Designing a minibinder against TsaE

The target is tRNA threonylcarbamoyladenosine biosynthesis protein TsaE, from the Bacteroidota/Chlorobiota group.

Target sequence: MKAALTLADLLPCETDTPEATRALGKHLARRLHPGDVVALYGELGSGKTQLVKGIAEGLGIPEAEVNSPTFTLLHIYLGGRLPLYHFDAYRLRQLEEFYALGYEEYFFGEGVSIVEWAERIEPLLPPYALRLHLEHLGNNRRRITYWPT

Starting binder: DKEEELEELEDELVEAKAKLRKSWKEVVKVERKIFLVLIEIKKAGDDDKEELKELLEELKELREERAELKKEYRELYKEFNEIRREYQEVANQ

Predicted complex (target, then binder):
């Protein structure tokens, strides 16, 4: 089992195409284990969904037809190495909506949780969550960083 | 023998992460109860003083339980980070 140390060979990273961002996601997927929570930060268009598509593909989810669950808060993808619990807090108004969803079942389950717009649920994030920031650098360029602070 | 040391630390890290996850799960359970009680307090209004009193007492007890659980998880988080730092130091040798 490889610990978070292996992320130093992947991040920080700059990508210059959506395909490169997906490729980074595929590599990150190899480092994920049951119960991991990945928190994604970044503005609209920063590449969060592309990264999630890459992670799903790297987990072996057959189609990788991942779309952000902006209105439903959660999409569940099965069929890969691990279940993928894909959350999107973009439209979240109050934390009550996340509680009503029963989010803890997924965070403490056997799959991997990925949260887009994670700043909106910051009080709910476990202290061991992997926090990734995606920054738009212009054109198709993105910068992806992490901080286990 | 570096390889063996790293493997042992990896095992310790996995165990420490599992303990931390379990401890955090207990905090989350209490947070959910607090959330539900706060909703009931909001619904009770001023006209049902006995119900409000019971809810406020329950809230106080839950907040005390939360404080104790958070103390435990902070100790486990500290332990987890110490193991992670030790792993990093050995790996960089």
């Amino acid at each position: 089992m490889k610990a978070a140390l292996t992320l130093a060979d992947l991040l920080p990273c700059e990508t210059d195409t959506p395909e490169a961002t997906r490729a980074l996601g595929k590599h990150l997927a190899r480092r994920l284990h049951p119960g991991d929570v990945v928190a994604l930060y970044g503005e609209l268009g920063s590449g969060k969904t592309q990264l999630v598509k890459g992670i799903a593909e790297g987990l072996g989810i057959p189609e990788a037809e991942v779309n952000s669950p902006t209105f439903t808060l959660l999409h569940i993808y099965l069929g890969g190495r691990l279940p993928l619990y894909h959350f999107d807090a973009y439209r979240l108004r109050q934390l009550e909506e996340f509680y009503a969803l029963g989010y803890e079942e997924y965070f403490f389950g056997e799959g991997v949780s990925i949260v887009e717009w994670a700043e909106r649920i910051e009080p709910l994030l476990p202290p061991y969550a992997l926090r990734l920031h995606l920054e738009h650098l212009g054109n198709n360029r993105r910068r992806i960083t992490y901080w286990p602070t | 023998d570096k390889e063996e040391e790293l493997e042992e630390l990896e095992d310790e890290l996995v165990e420490a992460k599992a303990k931390l996850r379990k401890s955090w799960k207990e905090v989350v359970k209490v947070e959910r109860k607090i959330f539900l009680v706060l909703i009931e307090i909001k619904k009770a209004g001023d006209d049902d003083k006995e119900e409000l009193k019971e809810l406020l007492e329950e809230l106080k007890e839950l907040r005390e339980e939360r404080a104790e659980l958070k103390k435990e998880y902070r100790e486990l988080y500290k332990e987890f980070n110490e193991i992670r730092r030790e792993y990093q130091e050995v790996a960089n040798q």

All structures and outcomes here are computed predictions, not laboratory measurements.

What does Lys25→Ile do in the binder's first helix? Prediction: the modelled interaction gets weaker. Neither the starting design nor this mutant can be placed reliably on the target, so no contacts explain the loss. The starting design remains the current lead.

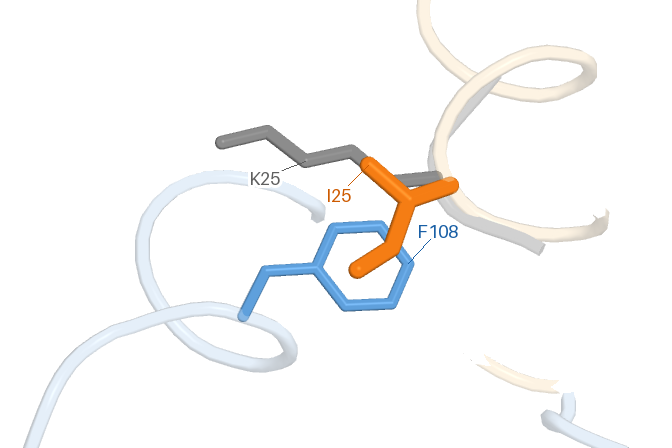
Lys25→Ile near target Phe108, with the old side chain gray, the new one orange and the target blue. Dashes in these pictures mark polar contacts in a single prediction; the description keeps to bonds found in a majority of the models.

How does Phe35→Pro fare, further along that helix? Prediction: it is computed to be unfavorable. Proline tends to disrupt helices, which may be the cause, but there is still no dependable picture of the complex. Phe35 stays.

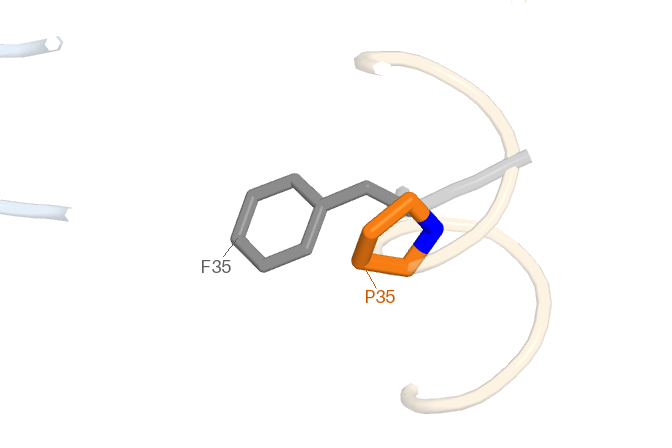
Phe35→Pro, with the old binder laid onto the new pose and no target residue close enough to draw.

What about Lys17→Met, also in the first helix? Prediction: the modelled interaction gets much stronger. The binder now takes up a well-defined position, with Met17 against target Tyr128. A flexible, nonpolar side chain plausibly suits that aromatic ring better than a charged lysine does. This mutant becomes the current lead.

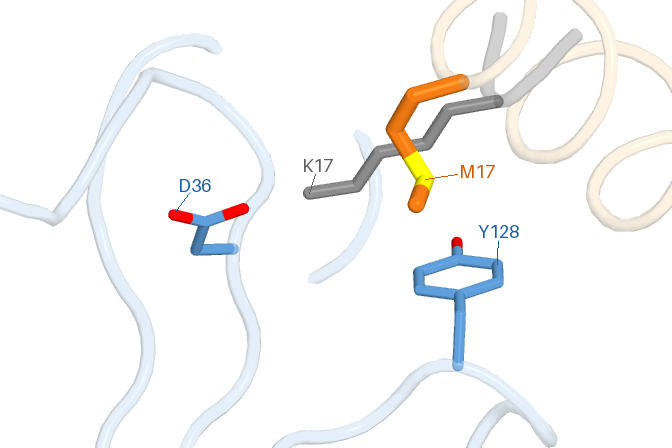
Lys17→Met with target Asp36 and Tyr128.

What happens with Arg32→Ser in the same helix? Prediction: the substitution is computed to be strongly unfavorable. The binder's Arg32 lies against target Tyr99, hydrogen-bonds to its backbone and forms a salt bridge with target Glu104. Serine has neither the reach nor the charge for this, which probably explains why the mutant has no clear docking position. Arg32 is kept.

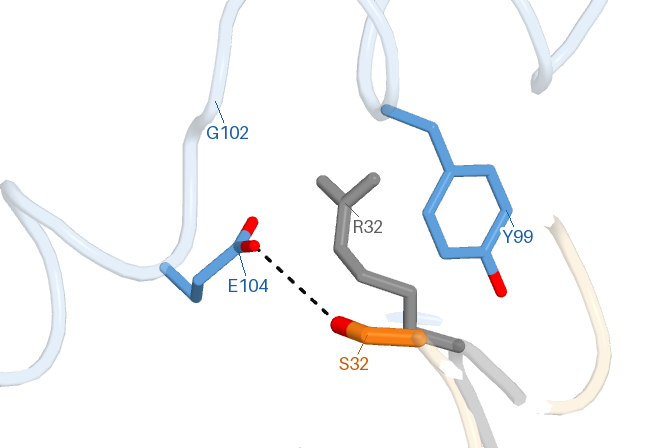
Arg32→Ser with target Tyr99, Gly102 and Glu104.

How do Met17→Phe and Arg21→Lys behave together in the first helix? Prediction: the modelled interaction weakens. Phe17 keeps methionine's contact with target Tyr128 and adds target Met1. Lys21 also touches Tyr128, but loses arginine's contact with target Gly35 and its hydrogen bond to the backbone of target Pro34. This mutant alone cannot show which substitution is responsible, and the pair is dropped.

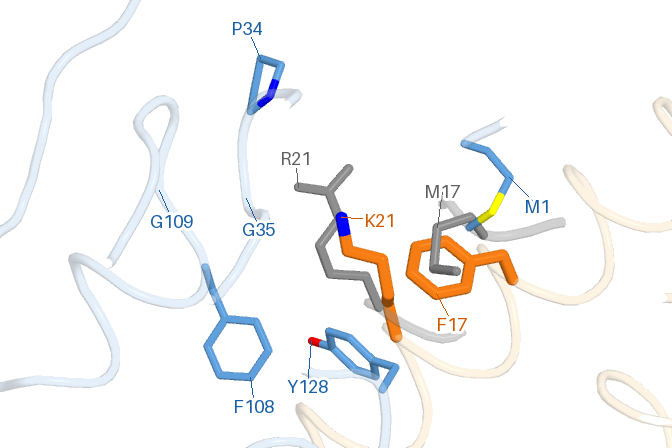
Met17→Phe and Arg21→Lys with target residues including Met1, Pro34, Gly35 and Tyr128.

What is the effect of Glu31→Tyr, beside the binder's Arg32? Prediction: the modelled interaction gets much weaker. Glu31 only grazes target Tyr99, yet with tyrosine the binder can no longer be placed with confidence. Losing so faint a contact hardly explains this, though a bulky, rigid ring may fit poorly here. The current lead stands.

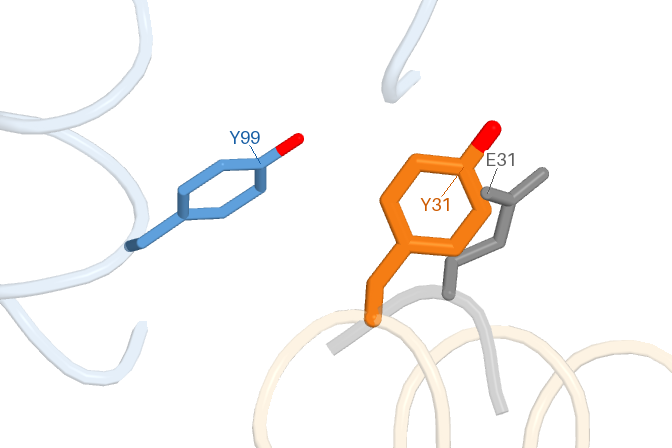
Glu31→Tyr with target Tyr99.

What does Arg21→Lys do on its own? Prediction: it is computed to be favorable. Like arginine, Lys21 hydrogen-bonds to the backbone of target Pro34 and rests against target Gly35 and Tyr128. It also gains a salt bridge with target Asp36, the likely source of the benefit. The earlier double mutant differs from this one only by Phe17, which points to that ring as its problem. Lys21 joins the current lead.

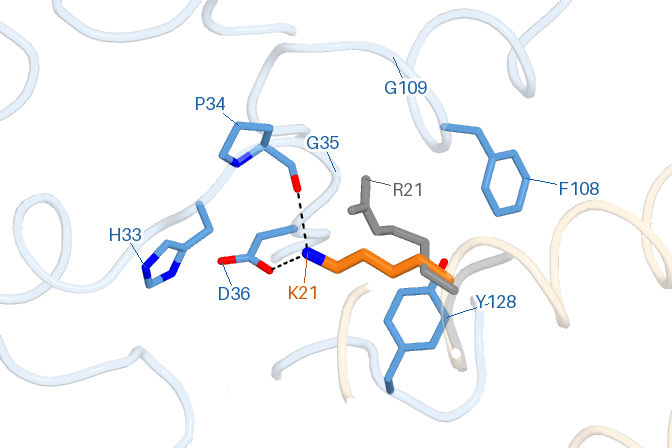
Arg21→Lys with target residues including Pro34, Gly35, Asp36 and Tyr128.

How does Phe80→Tyr fare in the binder's second helix? Prediction: the modelled interaction is about the same. Phe80 touches target Leu5, while the more polar tyrosine finds no lasting partner, suggesting that this contact contributes little. Phe80 stays.

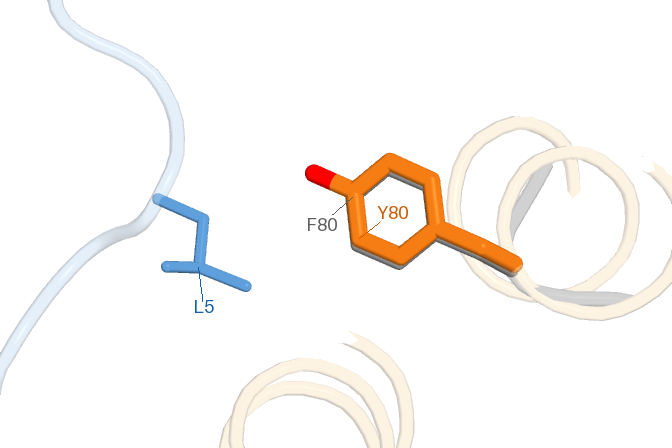
Phe80→Tyr with target Leu5.

What about Arg32→His, back in the first helix? Prediction: the modelled interaction gets weaker. Histidine still lies against target Tyr99 but loses the hydrogen bond to its backbone, and the salt bridge to target Glu104 gives way to a hydrogen bond. Shorter and mostly neutral, it seems to do only part of arginine's job, though more than serine. Arg32 is retained.

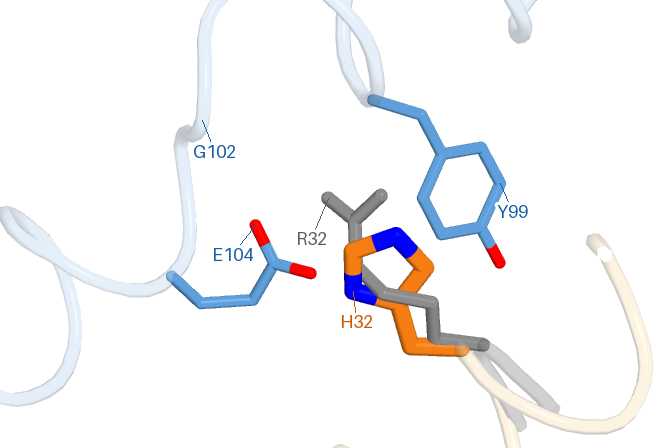
Arg32→His with target Tyr99, Gly102 and Glu104.

What comes of pairing Phe80→Tyr with Arg84→Glu in the second helix? Prediction: the pair is computed to be roughly neutral. Position 80 trades target Leu5 for target Met1. Arg84 has no stable partner, whereas Glu84 touches Leu5, as does the binder's Gln88. The contacts rearrange without apparent benefit, and neither substitution is kept.

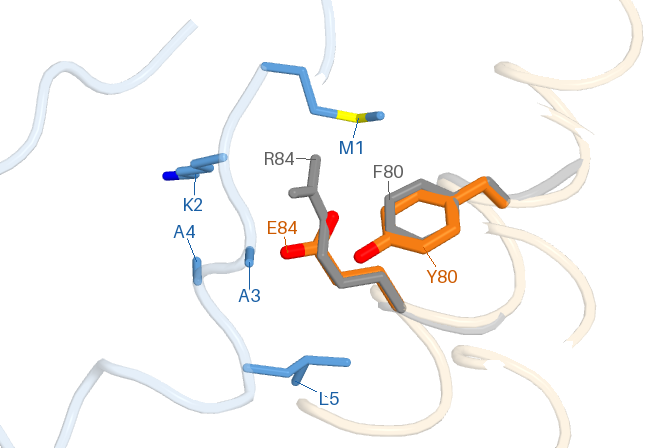
Phe80→Tyr and Arg84→Glu with target residues Met1 through Leu5.

How do Val28→Ala and Glu31→Met work together in the first helix? Prediction: the modelled interaction gets stronger. Val28 touches target Glu104 and Phe108, while the smaller alanine keeps only Phe108. Met31 exchanges glutamate's glancing contact with target Tyr99 for nonpolar packing against target Leu124, perhaps bending to fit where tyrosine cannot. The gain could come from that packing, from less crowding near Glu104, or both. The two substitutions enter the current lead together.

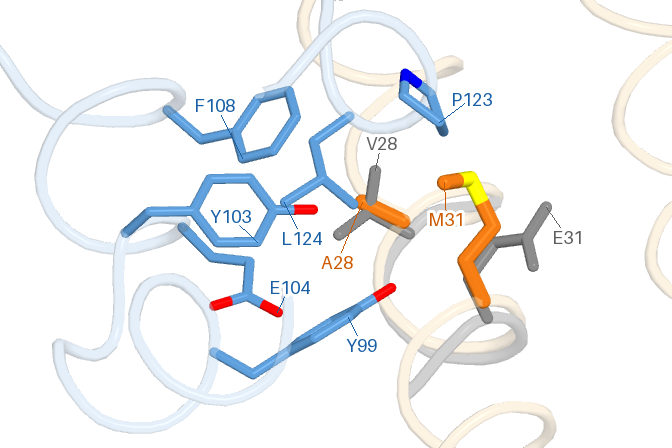
Val28→Ala and Glu31→Met with target residues including Tyr99, Glu104, Phe108 and Leu124.

What does Asn81→Asp do in the second helix? Prediction: the modelled interaction is essentially unchanged. Neither side chain keeps in contact with the target, so the added negative charge presumably has little to act on. Asn81 stays.

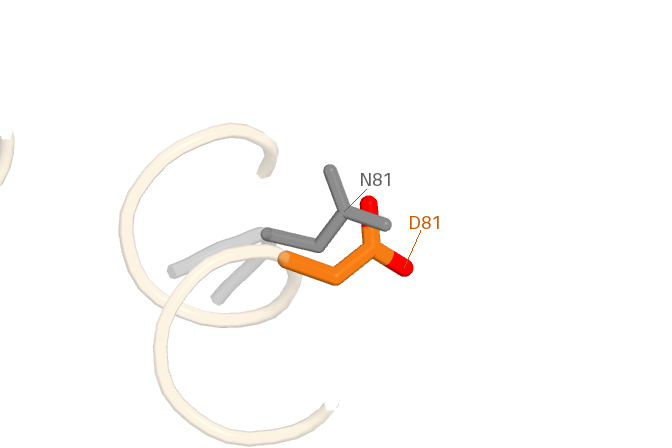
Asn81→Asp, with no target residue near enough to draw.

What happens with Tyr73→Arg in that same helix? Prediction: it is computed to be highly unfavorable. Tyr73 sits against target Pro127 and Tyr128, whereas arginine makes no persistent contact. The binder shifts, and its Lys21 loses the hydrogen bond to target Pro34, the contact with Gly35 and the salt bridge with Asp36. Binder Lys21, Trp24 and Lys25 pick up contacts with target Phe108, Leu125 and Glu104, respectively, but these do not compensate. Tyr73 appears to help hold the binder in place, and it is kept.

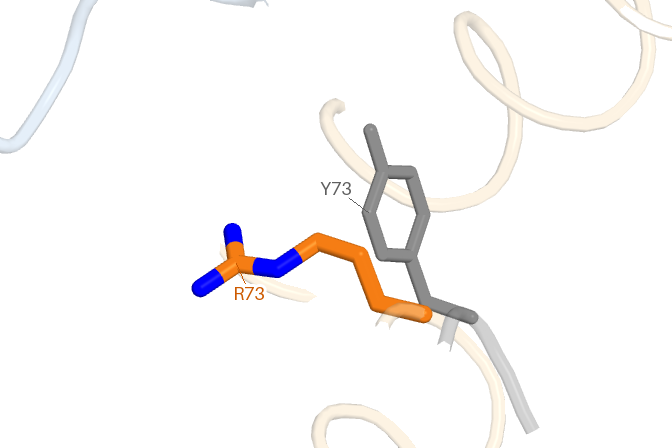
Tyr73→Arg, with the old binder laid onto the new pose and no target residue close enough to draw.

How does Phe80→Tyr fare now that the binder carries Ala28 and Met31? Prediction: the modelled interaction again holds about level. The contact with target Leu5 disappears and tyrosine forms no steady replacement, as in the earlier single mutant. The current lead is unchanged.

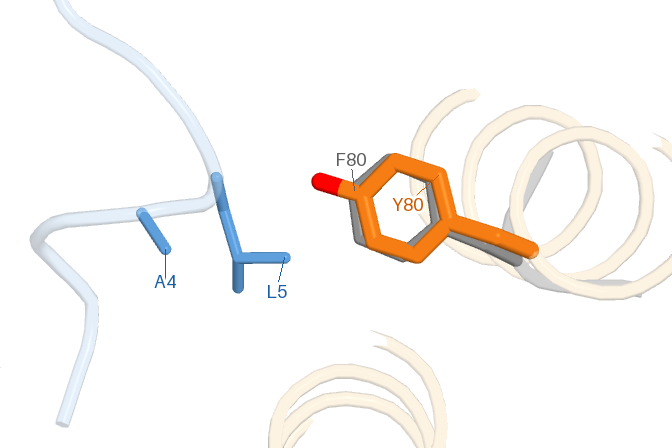
Phe80→Tyr with target Ala4 and Leu5.

What about Trp24→Phe with Phe35→Lys in the first helix? Prediction: the modelled interaction becomes far weaker. Trp24 spans target Phe108, Pro126, Pro127 and Tyr128, and Phe35 lies against target Glu96 and Tyr99. The mutant has no reliable placement. Shrinking one ring and replacing the other with a charged chain could each cost packing, but their effects cannot be separated. Neither is adopted.

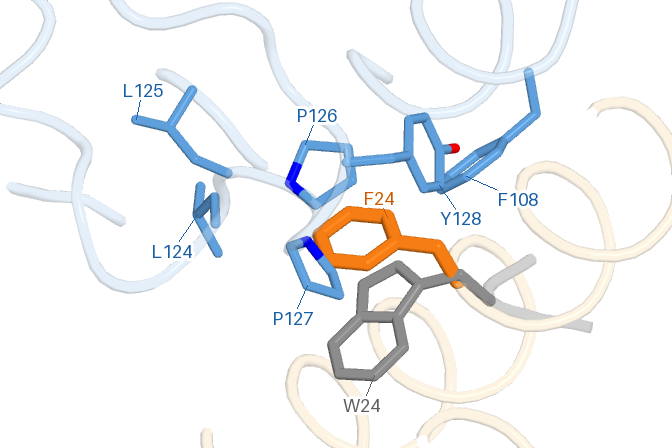
Trp24→Phe, with the mutant laid onto the earlier design's pose and target residues including Phe108, Pro126, Pro127 and Tyr128.

The best design overall carries Lys17→Met, Arg21→Lys, Val28→Ala and Glu31→Met. Its modelled interaction is much stronger than the starting design's, and its interface is predicted with confidence.

Final binder: DKEEELEELEDELVEAMAKLKKSWKEVAKVMRKIFLVLIEIKKAGDDDKEELKELLEELKELREERAELKKEYRELYKEFNEIRREYQEVANQ

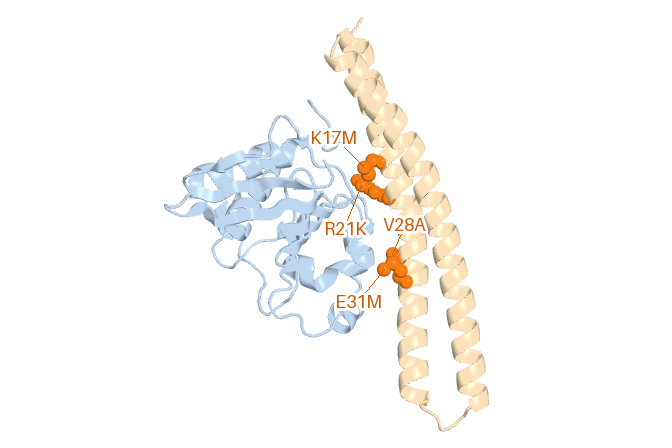
The final complex, with the target pale blue, the binder pale orange and side chains that differ from the start as orange spheres.

So what does TsaE want from a binder? The predictions favor nonpolar packing over target Phe108 and Pro126 to Tyr128, supplied by methionine at binder position 17, tryptophan at 24 and tyrosine at 73. They also favor two long, positive side chains flanking that patch: lysine at 21 for target Asp36 and the Pro34 backbone, and arginine at 32 for target Glu104 and the Tyr99 backbone. A small alanine at 28 and a flexible methionine at 31 are favored as a pair, while the binder's Phe35 covers target Glu96 and Tyr99.

On the binder, the predictions argue against phenylalanine at 17, tyrosine at 31, serine or histidine at 32, arginine at 73, and Phe24 combined with Lys35. Ile25 and Pro35 are also disfavored, though tested only in the starting design. The substitutions tried at 80, 81 and 84 make little computed difference.